# Mutating an antibody Fv against the BRCT domain of Campylobacter jejuni DNA ligase

The target is the BRCT domain of DNA ligase from Campylobacter jejuni subsp. jejuni serotype O:6. The binding site spans helices, strands and loops, mixing many charged side chains with hydrophobic ones.

Target sequence: KSDGVIFGKTFVITGTLSRSRDEFKALIEKLGGKVSGSVSKKTDYVLFGEEAGSKLIKAKELEIKCIDESAFNELVKE

Starting Fv: VH: QVQLVQSGAEVKKPGASVKVSCKAFGYTFTDYNIHWVRQAPGQGLEWVGWIIPDDGRTNYAQKFQGRVTMTRDTSISTAYMELSRLRSDDTAVYYCARNDPIEPKDDIWGQGTMVTVSS VL: DIQMTQSPSSVSASVGDRVTIACRASESSRGDINWYQQRPGKAPQLLIYAIVLKASGVPSRFSGSGSGTDFTLTINSLQPEDFATYYCQQEYRGSYTFGGGTKLEIK

A model of the two together, with the target as the first chain:
């Protein structure tokens, strides 16, 4: 309860989302998460929007979970 | 319709190998990853490994390293799991399952393949 | 590998009951937790992924929660079709480990 689902998780953000990437990054960091510029085996989630590109391909190659904005909003609920 | 159809039951002696097939229908085989999971009679689930059909990359549970090989033939949309040096405790139902890391909301499982290892 | 301990190993409950099933990782990791349902004689089916997210078609009575080493699947108002065995699964850096399972039986 003190630590939510986001705590300790590393995200990569890609594609066009409903808000700026900086807004999503700030929220993730506020909840104890981390945002990285590239997908690696240490990535927990790829948050993707419209026209996401090579980062989704990389996530598939590494079996990294990808989530859309609706799923992300569920992760950040209290 | 989307489905995974596995090869039939096998009876093997200790020391032999078994190769189970998993043929994909109704979707683009290389768009999704394939996991293999086994279940001994009356027991829980055990993850064996996965294969990425697009490039053939695999990852195996430590317990199976050196005894399992996962391959695929994209021309016939089929994944394979081969387990060598069989022991009686390898007796289990072996499942293949489709995983979509991009939208992991749905999974599709094969019907399972019973492999019996008896002396 | 991380060990997953699931409790209870079985539970007896009635239609309409609220049931909770626990899953504990042997160490705190940044791993994720999935939950699977397996009806007798059937292949498993994904129920919850990413600790809290419902798979497609999963009724609202199912919910997942937890953090750190302690995770829970909750079923509110049990239905007849919910009597099955439930497995947690940790995924971490491309590796996967199932818990031992919890058999949910009709009382």
């Amino acid at each position: 309860k003190s630590d939510g689902v986001i705590f300790g998780k590393t995200f990569v953000i890609t594609g066009t989302l409903s808000r700026s990437r900086d807004e999503f990054k700030a929220l993730i960091e506020k909840l104890g998460g981390k945002v990285s510029g590239s997908v690696s085996k240490k990535t927990d989630y790829v948050l993707f929007g419209e026209e996401a590109g090579s980062k989704l391909i990389k996530a598939k190659e590494l079996e990294i979970k990808c989530i859309d904005e609706s799923a992300f909003n569920e992760l950040v609920k209290e | 319709q989307v489905q995974l159809v596995q090869s039939g039951a096998e009876v093997k002696k200790p020391g032999a190998s078994v190769k189970v097939s998993c043929k994909a229908f109704g979707y683009t085989f290389t768009d999704y990853n394939i996991h293999w999971v086994r279940q001994a009679p009356g027991q829980g689930l055990e993850w064996v490994g996965w294969i990425i059909p697009d490039d053939g990359r695999t990852n195996y549970a430590q317990k199976f390293q050196g005894r399992v090989t996962m391959t695929r033939d994209t021309s016939i949309s089929t994944a394979y799991m081969e387990l060598s040096r069989l022991r009686s405790d390898d007796t289990a139902v072996y499942y293949c399952a489709r995983n979509d890391p991009i939208e992991p909301k749905d999974d599709i499982w094969g019907q399972g393949t019973m492999v019996t290892v008896s002396s | 590998d991380i060990q997953m301990t699931q409790s209870p190993s079985s539970v007896s409950a009635s239609v309409g009951d609220r049931v909770t099933i626990a899953c504990r990782a042997s160490e705190s990791s940044r791993g994720d937790i999935n939950w699977y349902q397996q009806r007798p004689g059937k292949a498993p089916q994904l129920l919850i992924y990413a600790i809290v997210l419902k798979a497609s078609g999963v009724p609202s009575r199912f919910s997942g929660s937890g953090s750190g080493t302690d995770f829970t699947l909750t079923i509110n108002s049990l239905q007849p079709e919910d009597f099955a065995t439930y497995y947690c699964q940790q995924e971490y850096r491309g590796s996967y480990t199932f818990g031992g399972g919890t058999k949910l039986e009709i009382k």

Numbering runs sequentially along each chain, and residues with no chain label belong to the target. Nothing here is measured: every structure and outcome is a prediction.

In the starting model, the heavy chain meets target K60, E61, E63, K65 and C66, while light-chain contacts include Y45, K65 and the helix bearing A71, E74 and L75. Each variant is built on and compared with the best design so far, called the working design.

## Heavy-chain W50R

Heavy-chain W50, in CDR-H2, rests against target E63. The prediction is that W50R probably makes no difference to binding, and it is not kept. The arginine forms a salt bridge with E63, but heavy-chain H35 loses its hydrogen bond there and heavy-chain D31 loses its bonds to K60. Gains and losses may cancel.

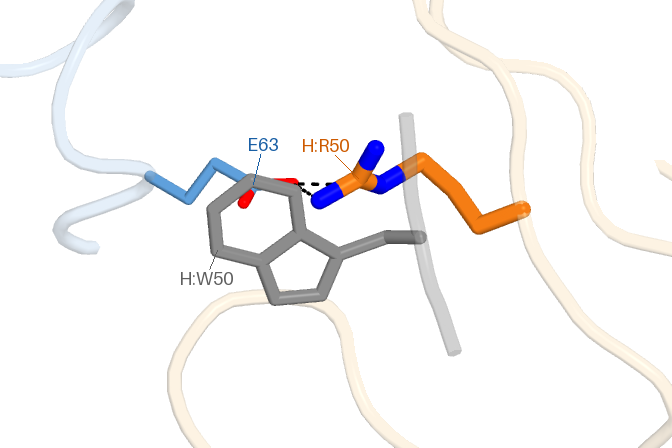
Heavy-chain W50R is shown with the old side chain in gray, the new one in orange and target E63 in blue. In every panel, a dashed line is a polar contact in that particular model; the discussion ignores those that don't recur across predictions.

## Heavy-chain D55N

Heavy-chain D55, in CDR-H2, has no stable contact with the target. D55N registers as a predicted affinity gain and enters the working design. The asparagine only grazes E61, and elsewhere heavy-chain I102 reaches F48 while some hydrogen bonds disappear. Removing a negative charge near E61 may explain the benefit better than any direct contact.

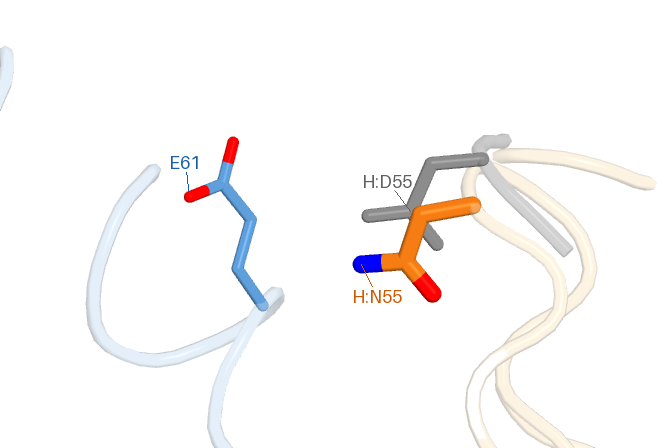
Heavy-chain D55N is shown with target E61.

## Heavy-chain N33E/H35R with light-chain V52Y

In CDR-H1, heavy-chain N33 lies against target E63 and heavy-chain H35 hydrogen-bonds to it. Light-chain V52, in CDR-L2, touches L75. With N33E/H35R/V52Y, predicted binding falls far below that of the working design, which stands. The variant cannot be placed reliably on the target. Repulsion between the new glutamate and E63 is plausible, but no single mutation can be blamed.

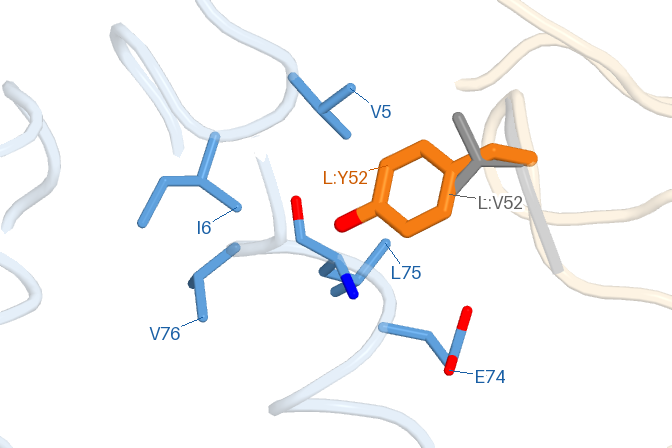
Light-chain V52Y is overlaid on the earlier design's pose, with target V5, I6, E74, L75 and V76.

## Light-chain D32N

Light-chain D32, in CDR-L1, forms salt bridges with target K9 and K65, and both packs against and hydrogen-bonds to Y45. In the model, D32N probably impairs binding severely, and it is dropped. Asparagine preserves the Y45 contacts but neither salt bridge. Because the two side chains are nearly the same shape, the lost charge is the likely cause.

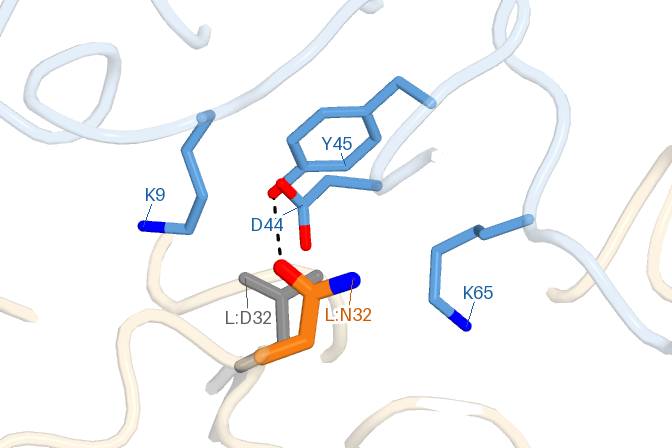
Light-chain D32N is shown with target K9, D44, Y45 and K65.

## Heavy-chain W50R on the D55N background

Heavy-chain W50 still lies against target E63. W50R registers here as a predicted affinity loss and is set aside. The salt bridge to E63 again forms as the heavy-chain H35 hydrogen bond goes. In addition, heavy-chain P101 loses its backbone hydrogen bond with C66 and heavy-chain I102 leaves F48, so a disturbed CDR-H3 may tip the balance.

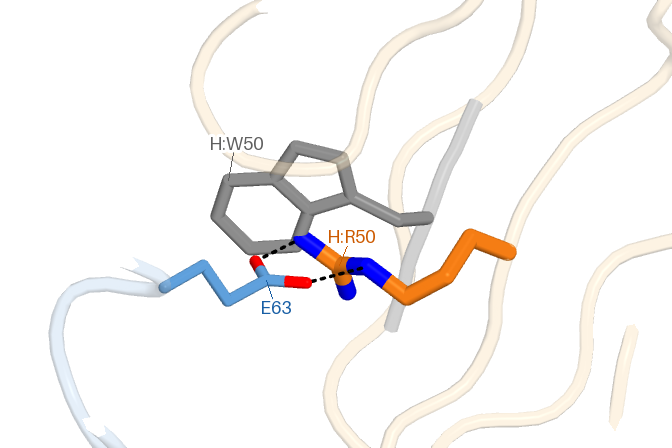
Heavy-chain W50R is shown beside target E63.

## Heavy-chain N33F/E103F with light-chain D32N

Heavy-chain N33 touches target E63. Heavy-chain E103, in CDR-H3, rests on F48, shares a backbone hydrogen bond with C66 and sits near the similarly charged D68. Light-chain D32 holds K9, Y45 and K65. With N33F/E103F/D32N, predicted binding is sharply down on the working design, and the variant is discarded. No dependable pose emerges. Light-chain D32N was very damaging alone and could account for this, so the phenylalanines cannot be judged.

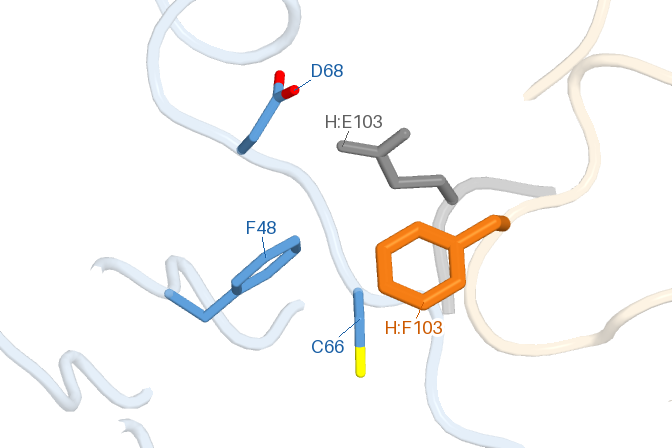
Heavy-chain E103F is shown with target F48, C66 and D68.

## Heavy-chain H35Y

Heavy-chain H35 hydrogen-bonds to target E63. H35Y probably leaves computed binding unchanged, and the histidine stays. Tyrosine makes the same bond, suggesting that either side chain can serve this glutamate.

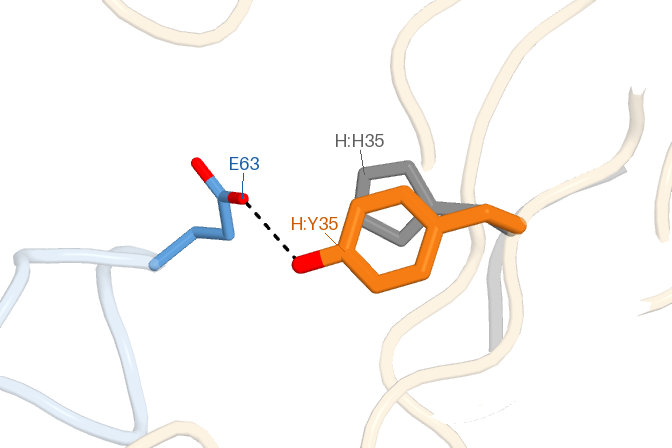
Heavy-chain H35Y is shown with target E63.

## Heavy-chain W50R/D100T with light-chain E91D

Heavy-chain W50 lies against target E63, heavy-chain D100 in CDR-H3 has no lasting contact, and light-chain E91 in CDR-L3 forms a salt bridge with K65. W50R/D100T/E91D registers as a predicted affinity gain, and all three mutations are carried forward.

The arginine pairs with E63, the shorter aspartate keeps the K65 bridge, and the threonine does not engage the target. Heavy-chain N33 replaces heavy-chain H35 as a hydrogen-bond partner of E63. Since W50R alone was unfavorable on this background, the gain appears to need at least one of its companions. Removing the heavy-chain D100 charge might suit an acidic neighborhood, but this variant does not isolate that effect.

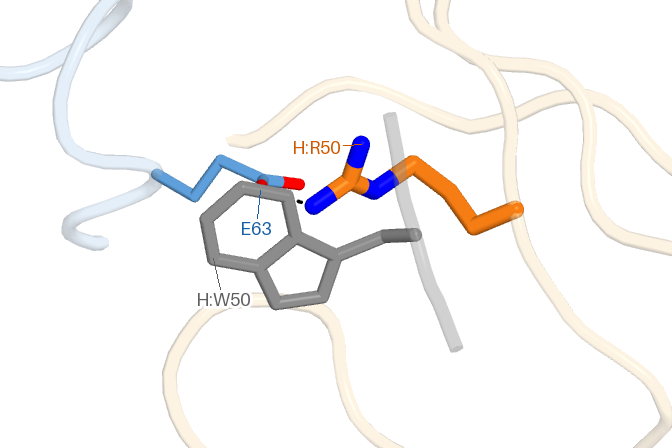
Heavy-chain W50R in the triple variant is shown with target E63.

## Light-chain A50V/V52R

In CDR-L2, light-chain A50 touches target Y45, and light-chain V52 touches L75 and E78. With A50V/V52R, predicted binding rises above that of the working design, which adopts both mutations. The valine reaches Y45, K65 and L75, probably filling space that alanine leaves open. The arginine stays against L75 and hydrogen-bonds to the backbone of L75 and K77, at the end of the helix. Either mutation could contribute.

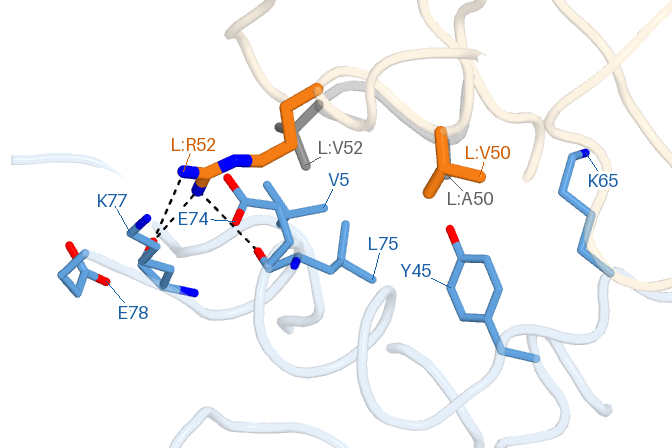
Light-chain A50V/V52R is shown with target V5, Y45, K65, E74, L75, K77 and E78.

## Light-chain R52V

Light-chain R52 rests on target L75 and bonds to the backbone of L75 and K77. By prediction, R52V probably has no effect on binding, and the arginine is retained. Valine trades those interactions for contact with V5 and E78. This reversion points to light-chain A50V as the main source of the preceding gain.

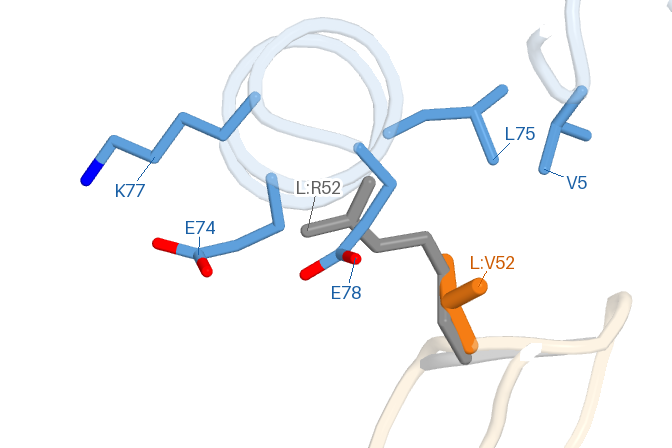
Light-chain R52V is shown with target V5, E74, L75, K77 and E78.

## Heavy-chain D54E with light-chain R52V/Y96H

Neither heavy-chain D54 in CDR-H2 nor light-chain Y96 in CDR-L3 consistently touches the target in the working design, while light-chain R52 holds L75 and K77. D54E/R52V/Y96H registers as neutral for predicted affinity and is not adopted. The glutamate only brushes K60, the valine meets V5, and the histidine finds no regular partner. These positions seem tolerant, although offsetting effects cannot be excluded.

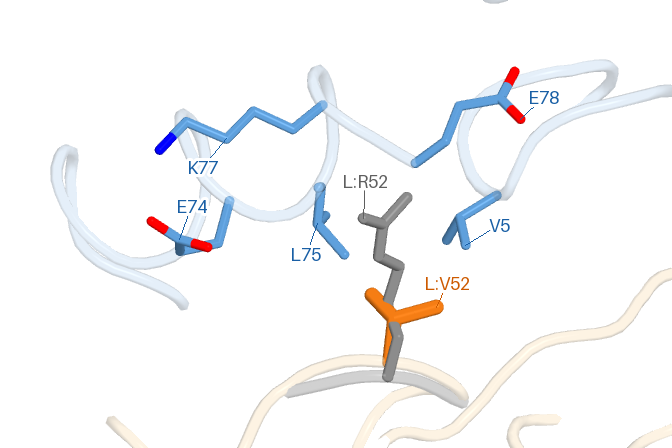
Light-chain R52V in the triple variant is shown with target V5, E74, L75, K77 and E78.

## Heavy-chain E103L with light-chain R30E

Heavy-chain E103 lies against target F48 and the acidic D68, and bonds to C66 through its backbone. Light-chain R30, in CDR-L1, lightly touches K9, K42 and D44. With E103L/R30E, modelled binding drops far below that of the working design, and neither mutation is kept.

The leucine preserves the backbone bond but leaves F48 and D68 for I67. The new glutamate puts a negative charge beside D44, and packing around Y45 and K65 thins. Repulsion from D44, altered CDR-H3 packing or both may be responsible.

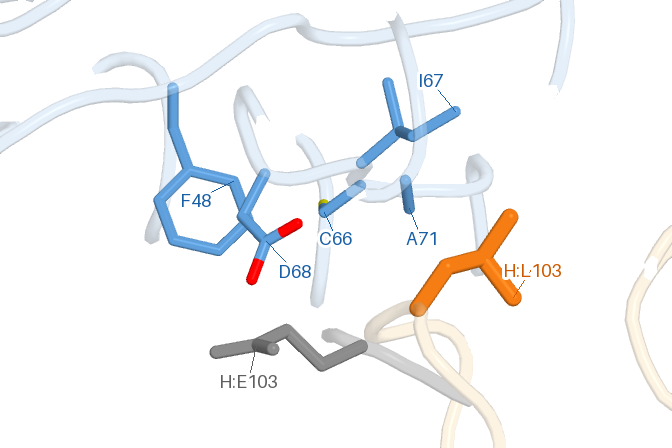
Heavy-chain E103L is shown with target F48, C66, I67, D68 and A71.

## Heavy-chain R50T/P104E

Heavy-chain R50 forms a salt bridge with target E63, and heavy-chain P104, in CDR-H3, rests against K65. In the model, R50T/P104E probably weakens binding greatly, and the working design stands. Threonine loses touch with E63, while glutamate adds a salt bridge to K65. That lysine already has two acidic light-chain partners, so another may not repay the loss of the E63 bridge and the proline's rigidity.

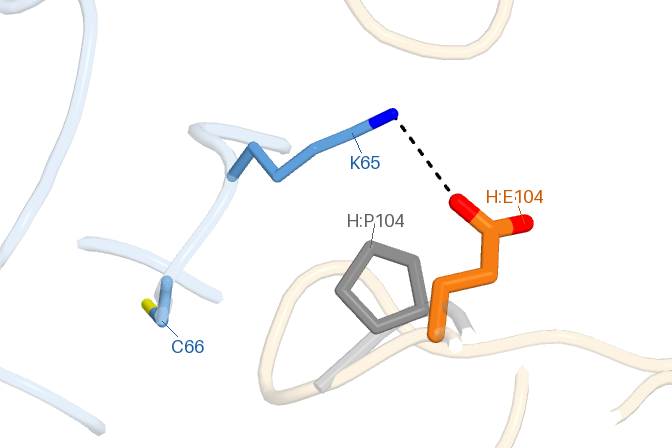
Heavy-chain P104E is shown with target K65 and C66.

## Heavy-chain N33F

Heavy-chain N33 now hydrogen-bonds to target E63. N33F registers as no appreciable change in predicted affinity, so the asparagine stays. The ring lies against K60 and E63, and this packing may offset the lost hydrogen bond.

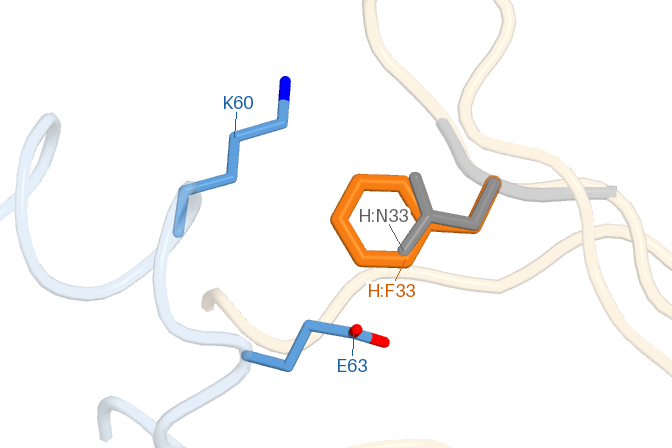
Heavy-chain N33F is shown with target K60 and E63.

## Light-chain S29V/V50A

Light-chain S29, in CDR-L1, makes no persistent contact, while light-chain V50 touches target Y45, K65 and L75. With S29V/V50A, predicted binding is down on the working design, and the variant is dropped. The new valine only skims K9, and the alanine reaches Y45 alone. Lost packing at light-chain position 50 is the likelier cause, consistent with the earlier gain, though S29V is not tested separately.

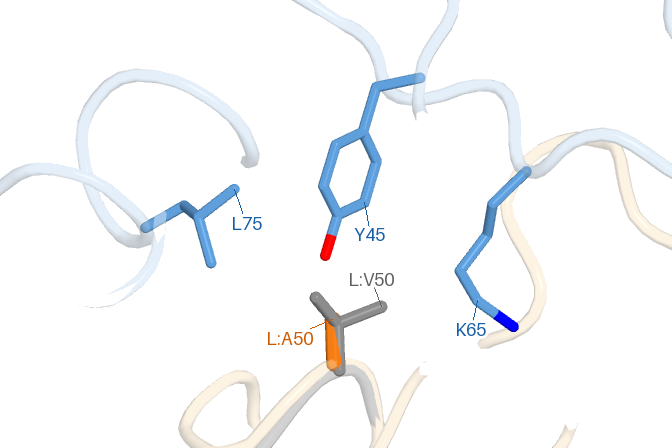
Light-chain V50A is shown with target Y45, K65 and L75.

## Heavy-chain W50R/D55N/D100T with light-chain A50V/V52R/E91D

The best design overall carries these six mutations. Its predicted binding is far better than that of the starting Fv, and its interface is modelled with confidence.

Final Fv: VH: QVQLVQSGAEVKKPGASVKVSCKAFGYTFTDYNIHWVRQAPGQGLEWVGRIIPDNGRTNYAQKFQGRVTMTRDTSISTAYMELSRLRSDDTAVYYCARNTPIEPKDDIWGQGTMVTVSS VL: DIQMTQSPSSVSASVGDRVTIACRASESSRGDINWYQQRPGKAPQLLIYVIRLKASGVPSRFSGSGSGTDFTLTINSLQPEDFATYYCQQDYRGSYTFGGGTKLEIK

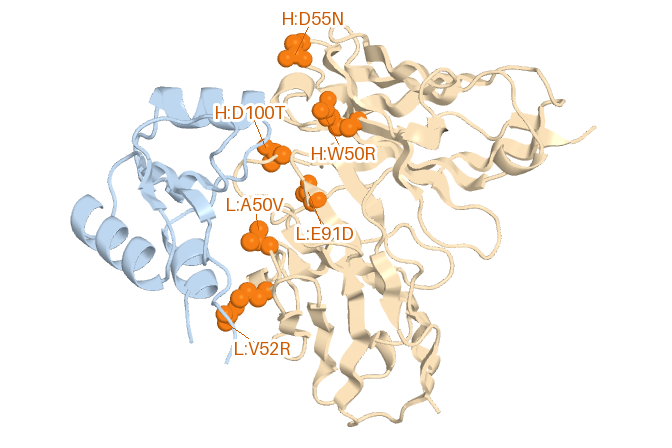
The final complex is shown with the target in pale blue, the Fv in pale orange and the side chains that differ from the start as orange spheres.

## What this target wants from a binder

The predictions favor complementary charges around target K65 and E63. K65 pairs with acidic side chains at light-chain positions 32 and 91, with the clearest evidence for light-chain D32. E63 pairs with heavy-chain R50, although that arginine is favored only in the company of heavy-chain D100T and light-chain E91D.

They also favor valine over alanine at light-chain position 50, against Y45, K65 and L75, and a neutral amide at heavy-chain position 55, near E61. The best model keeps heavy-chain P101 through P104, which bond to the C66 backbone and cover F48, K60 and K65. There is more latitude at heavy-chain positions 33 (asparagine or phenylalanine) and 35 (histidine or tyrosine), and at light-chain position 52 (arginine or valine).

The predictions argue against neutralizing light-chain D32. Less directly, since these mutations come only in combinations, they disfavor new acidic side chains beside E63 or D44 and replacements for heavy-chain E103 or P104. A new salt bridge alone does not guarantee a predicted gain, perhaps because it can cost contacts nearby.